# Shaping a minibinder for a Bacillota helix-turn-helix protein

The target is a helix-turn-helix protein from Bacillota, possibly a single domain of it.

Target sequence: MSYIALNTKRLIQSKGLKQKRVAEKAGYNPKKFSDMLNGRKLITADDVLPIAEALEVSANDLLKRPNDIVIKSED

Starting binder sequence: DEIFRRYGLNLPPEAAAVIRRPRRILREEGIDGVMRYSDREGFPEEVVEAIVNFLNALRNAEEDPDEPTADDVRFTAAVFRRAMAAL

Predicted starting complex, target first:
């Protein structure tokens, strides 16, 4: 699972934003952005800063491993 | 069900039934809630990702039902259907 795609979707929803609006703010065509988030297109390191800025979060917030939350991963 | 008919989604009954509860959880607890529910249900990571992507596409379609959004719904539904069939 792509951490960047997952964190982007989490932040869009938690902040009450619209995905198309975030795409435009980050400088993406909304179709390309949706393809990136649903796994149809690759998200690269070059995408991190524009997305983070559009969400008003740090690059670290976007790159965080969800496993920091999953304490029972040995299960 | 009405949104499934609108986009021509031909989900098997098991898949259609599986998605209803996570869809409500998404609205109430967000993606983190869906992840916790999926872990409790024992879904493999591939299924969890498919659920999250499909539900996100459905939410976007409800907010702005245009043709690019419809493609997202159809693509993510197909991935979800495939993931469920592999169980």
């Amino acid at each position: 699972m792509s951490y960047i795609a997952l964190n982007t979707k989490r932040l869009i929803q938690s902040k009450g934003l619209k995905q198309k609006r975030v795409a435009e703010k980050a400088g993406y065509n909304p179709k390309k952005f949706s393809d990136m988030l649903n796994g149809r297109k690759l998200i690269t390191a070059d995408d991190v800063l524009p997305i983070a800025e559009a969400l008003e979060v740090s690059a670290n917030d976007l790159l965080k491993r969800p496993n920091d939350i999953v304490i029972k991963s040995e299960d | 069900d009405e949104i499934f008919r609108r986009y021509g989604l031909n989900l098997p009954p098991e898949a259609a039934a599986v998605i209803r509860r996570p869809r409500r959880i998404l609205r109430e607890e967000g993606i983190d809630g869906v992840m916790r529910y999926s872990d409790r249900e024992g879904f493999p990571e591939e299924v969890v990702e498919a659920i999250v992507n499909f539900l996100n596409a459905l939410r976007n379609a409800e907010e702005d039902p245009d043709e690019p959004t419809a493609d997202d719904v159809r693509f993510t539904a197909a991935v979800f259907r495939r993931a469920m069939a592999a169980l």

Every structure and every effect on binding described here is computed, not measured.

## Binder helices 3 and 5, opposite target R10 and R40

The first mutant carries D32->M in binder helix 3, where the aspartate forms a salt bridge with target R10. The swap is predicted to be beneficial, and this mutant becomes the incumbent, the best design so far and the base for further swaps. M32 lies against target R10, P66 and I69, suggesting that this patch rewards nonpolar contact more than charge pairing.

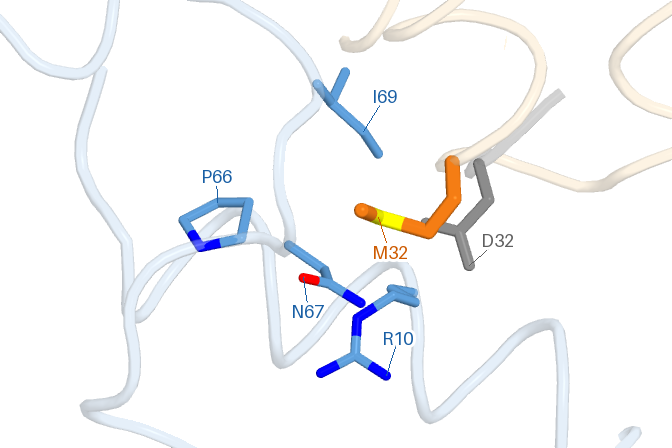
D32->M, with the old side chain in gray, the new one in orange, and target R10, P66, N67 and I69 in blue. Only one of the repeated predictions is pictured each time, with dashes for its possible hydrogen bonds; the discussion ignores those that don't recur across predictions.

In binder helix 5, D71->E lengthens an acid that now pairs with target R40. The result is a predicted loss, so D71 stays. E71 only grazes target K31, while binder D72 takes over the pairing with R40. The longer side chain may fit less well here.

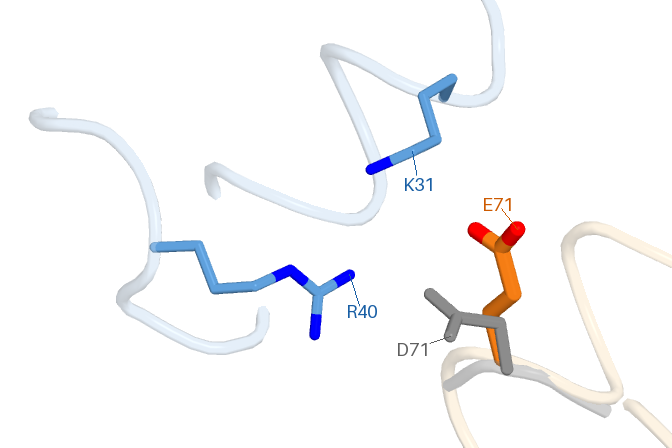
D71->E beside target K31 and R40.

M32->Q alters the binder methionine resting on target R10, P66 and I69. This is expected to hurt badly, and M32 is kept. Glutamine is similar in length but, like aspartate, engages only R10, which supports the idea that hydrophobic character matters here.

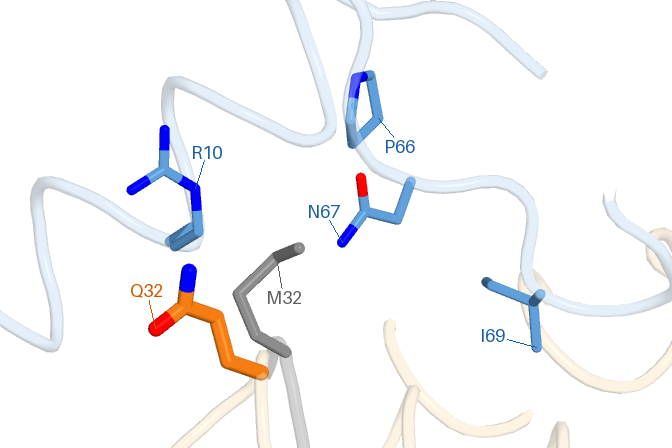
M32->Q with target R10, P66, N67 and I69.

## Binder helices 4 and 5, opposite target K9 and K31

N56->W, in binder helix 4, replaces an asparagine that touches target K9 and hydrogen-bonds to Q19. A predicted gain makes this the new incumbent. W56 preserves those interactions and also covers target I12 and Q13, probably because the indole offers a broad nonpolar face along with a hydrogen-bond donor. Elsewhere, binder I31, V52 and N53 gain contacts with target L6, K9 and the N38 backbone, respectively, while binder N60 and T76 lose some packing.

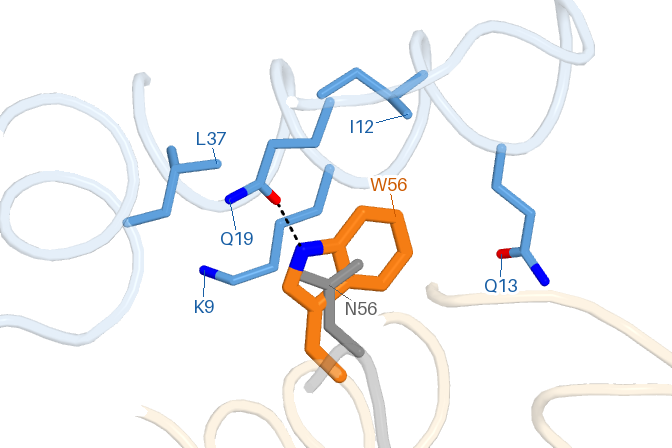
N56->W among target K9, I12, Q13, Q19 and L37.

D71->Q removes the charge from a binder residue that, in this incumbent, bridges to target K31 and R40 but also sits near the acidic D35. The swap is predicted to be neutral and is not adopted. Q71 merely brushes K31, so those salt bridges appear dispensable, perhaps because repulsion from D35 offsets them. The contacts do not explain why glutamate fares worse than glutamine.

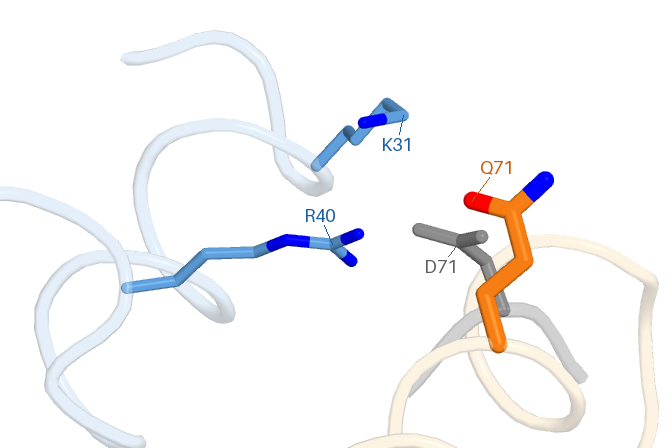
D71->Q beside target K31 and R40.

W56->D puts a short acid in place of the binder ring spanning target K9, I12, Q13 and Q19. The predicted loss is large, and W56 remains. D56 holds on to K9 alone, and binder I31, E45 and V52 lose contacts too. Aspartate likely falls short because it neither covers this surface nor donates a hydrogen bond, as asparagine and tryptophan can.

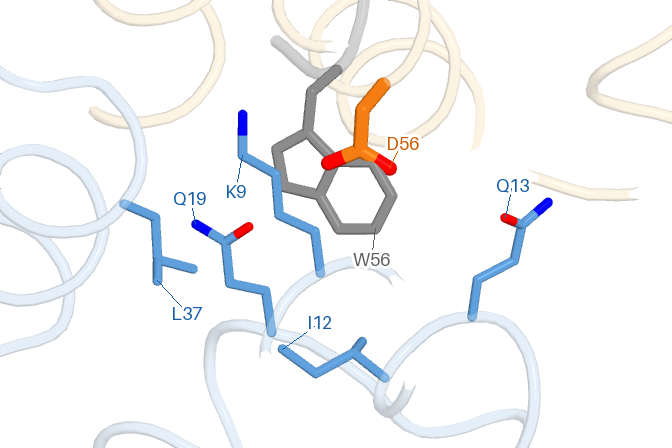
W56->D among target K9, I12, Q13, Q19 and L37.

One helical turn away, V52->W enlarges a binder side chain that leans on target K9. It is predicted to be deleterious, leaving the incumbent unchanged. W52 meets target M1 and L6 instead, and binder E45 loses its hydrogen bond to the M1 backbone. The ring may crowd the target's N-terminus.

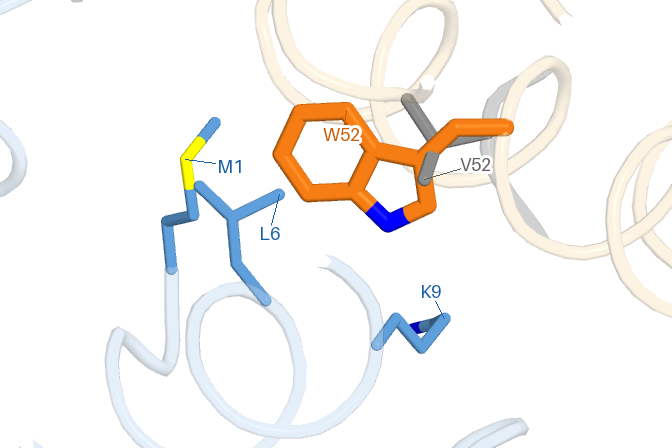
V52->W with target M1, L6 and K9.

## Around target Q13 and the target's N-terminus

G30->Q adds a side chain in the loop before binder helix 3, where glycine makes only glancing contact with target Q13. The swap is expected to hurt severely and is dropped. The mutant cannot be placed reliably on the target, so there are no new contacts to interpret.

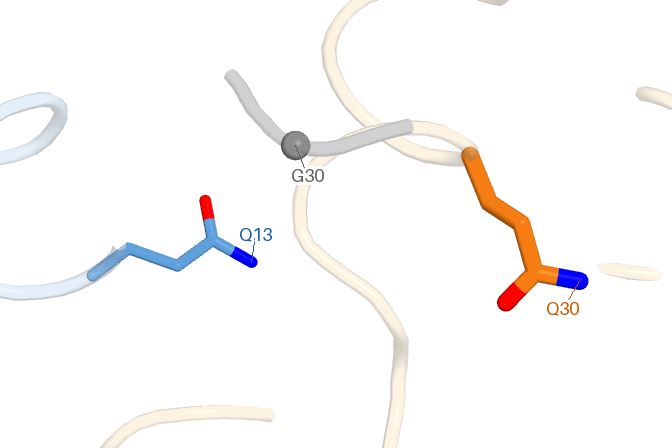
G30->Q near target Q13, laid onto the incumbent's pose.

G30->T puts a shorter, branched side chain at the same spot beside target Q13. This too is a large predicted loss, and glycine stays. The binding geometry is again uncertain, which suggests that glutamine's length is not the whole problem.

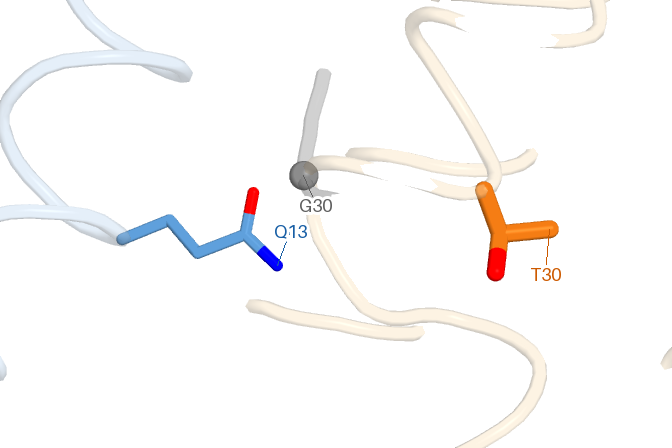
G30->T near target Q13, overlaid on the incumbent's pose.

In binder helix 4, E45->W replaces the glutamate that hydrogen-bonds to the backbone of target M1. Predicted to be deleterious, it is not carried forward. W45 rests against target M1 and Y3, and binder helix 5 gains contacts, but binder I31 leaves target L6 and binder D66 loses its salt bridge to target K20. The new packing apparently does not repay what is lost.

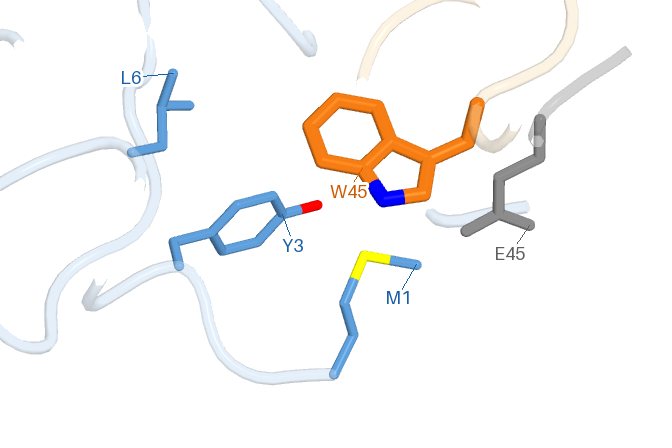
E45->W with target M1, Y3 and L6.

G30->R brings a long, positive side chain to the binder loop position that skims target Q13. A heavy loss is predicted, and the incumbent stands. Once more, no trustworthy arrangement of the complex emerges. With such different side chains faring alike, the loop probably needs glycine's small size or the backbone angles it permits.

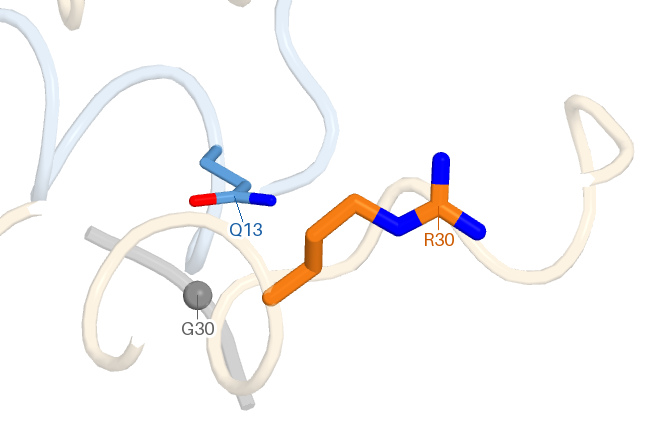
G30->R near target Q13, superimposed on the incumbent's pose.

## Binder helices 4 and 3, opposite target N38 and L6

N53->D changes an amide in binder helix 4 that hydrogen-bonds to target K9 and the N38 backbone, and also nestles against N38. The swap is expected to hurt, so N53 is retained. D53 forms a salt bridge with K9 but lets go of N38, and binder V52 slips off K9. A likely cause is the missing amide NH2, which can donate a hydrogen bond to a backbone carbonyl.

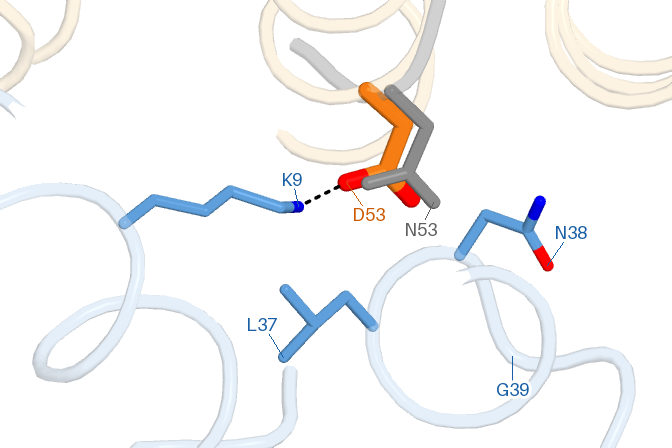
N53->D with target K9, L37, N38 and G39.

N53->Y exchanges that same link to target K9 and N38 for an aromatic ring. It is predicted to be strongly deleterious and is set aside. Y53 still touches N38, but its hydrogen bonds are gone, and binder V52 and F75 lose their packing on target K9 and N38, respectively. Despite new contacts elsewhere, the site seems to need a compact group that both donates and accepts hydrogen bonds.

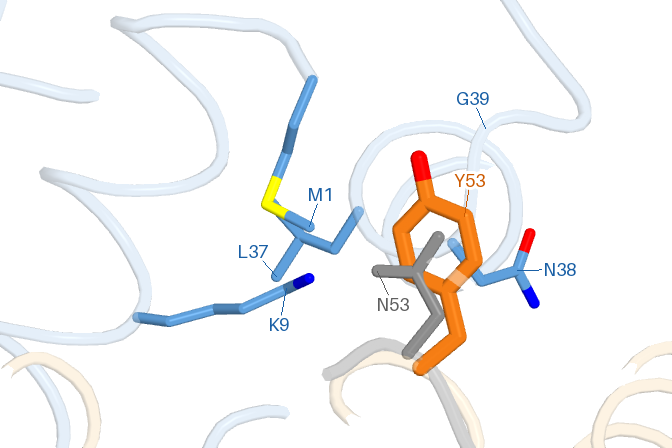
N53->Y with target M1, K9, L37, N38 and G39.

In binder helix 3, M35->I reshapes a side chain lying against target M1 and L6. No real change is predicted, and the incumbent keeps M35. I35 contacts only M1, and binder V52 parts from target K9, so those lost contacts may contribute little.

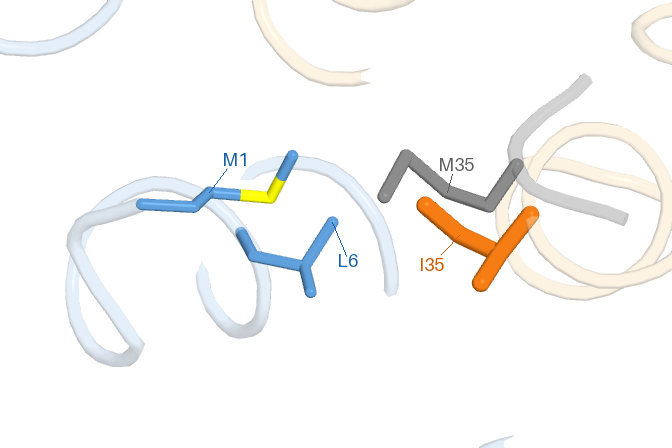
M35->I beside target M1 and L6.

## Along binder helix 5

P68->Q replaces a binder proline that has no consistent contact with the target. The swap is expected to help and joins the incumbent. Q68 lies along target K31 and hydrogen-bonds to its backbone, while binder D72 gains a salt bridge to the same lysine. The benefit plausibly comes from extending the interface without sacrificing an existing contact.

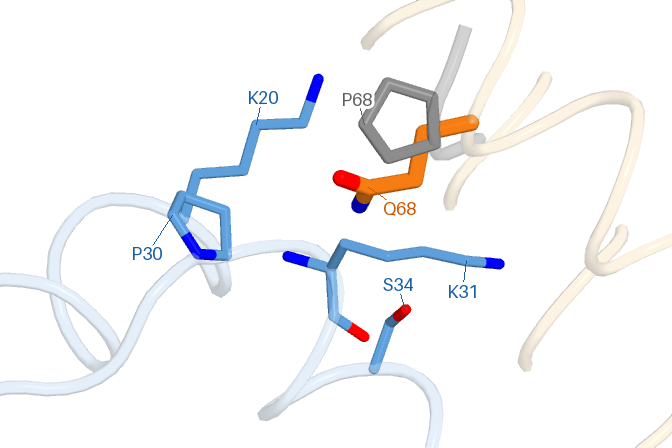
P68->Q with target K20, P30, K31 and S34.

F75->E substitutes an acid for the binder ring that sits against target N38 and R40. The outcome is a predicted loss, so F75 stays. E75 forms salt bridges with target K31 and R40 but approaches the negative D35. Among other shifts, binder Q68 and E45 lose their hydrogen bonds to the target backbone. Repulsion and lost packing may outweigh the new charge pairs.

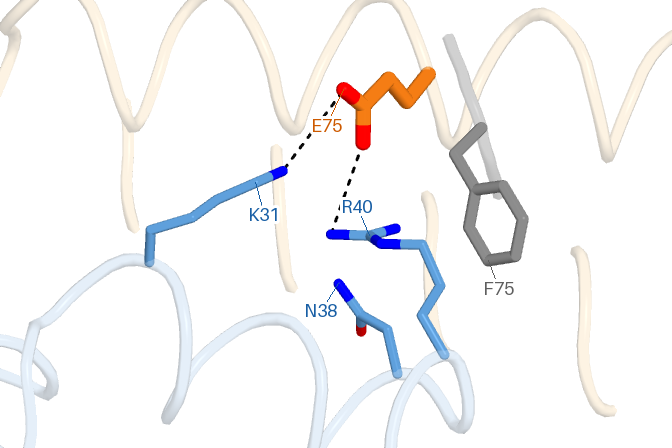
F75->E with target K31, N38 and R40.

## The whole interface

The best design combines D32->M, N56->W and P68->Q, a large predicted gain over the start.

Its sequence: DEIFRRYGLNLPPEAAAVIRRPRRILREEGIMGVMRYSDREGFPEEVVEAIVNFLWALRNAEEDPDEQTADDVRFTAAVFRRAMAAL

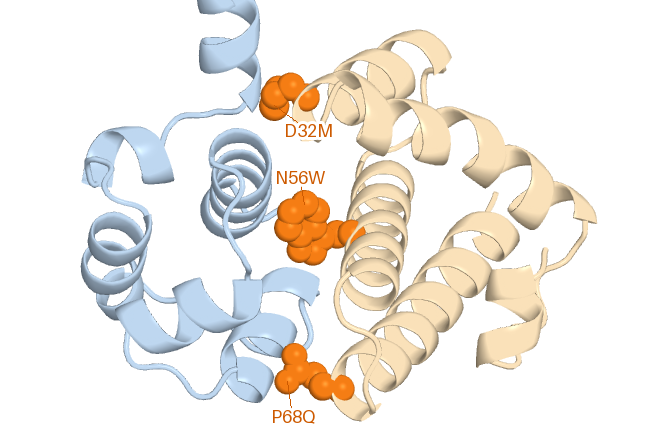
The final complex, with the target in pale blue, the binder in pale orange, and the changed side chains M32, W56 and Q68 as orange spheres.

The predictions favor nonpolar cover along the target helix running through L6 to Q13. That means a flexible hydrophobic side chain at binder position 32, against target R10 and P66, and a large aromatic hydrogen-bond donor at position 56, across target K9, I12, Q13 and Q19. They also favor amides at binder positions 53 and 68, reaching the target backbone at N38 and K31, and keeping binder G30, E45, V52 and F75. Binder position 35 tolerates isoleucine, and 71 tolerates glutamine but not glutamate. The modelled salt bridges from binder D64 and D66 to target K20 remain untested.

In the binder, the predictions argue against adding a side chain at 30, polar residues at 32, bulky rings at 45, 52 or 53, and acids at 53, 56 or 75. Although this target surface is rich in lysine and arginine, a new salt bridge is not expected to make up for lost packing or a lost backbone hydrogen bond.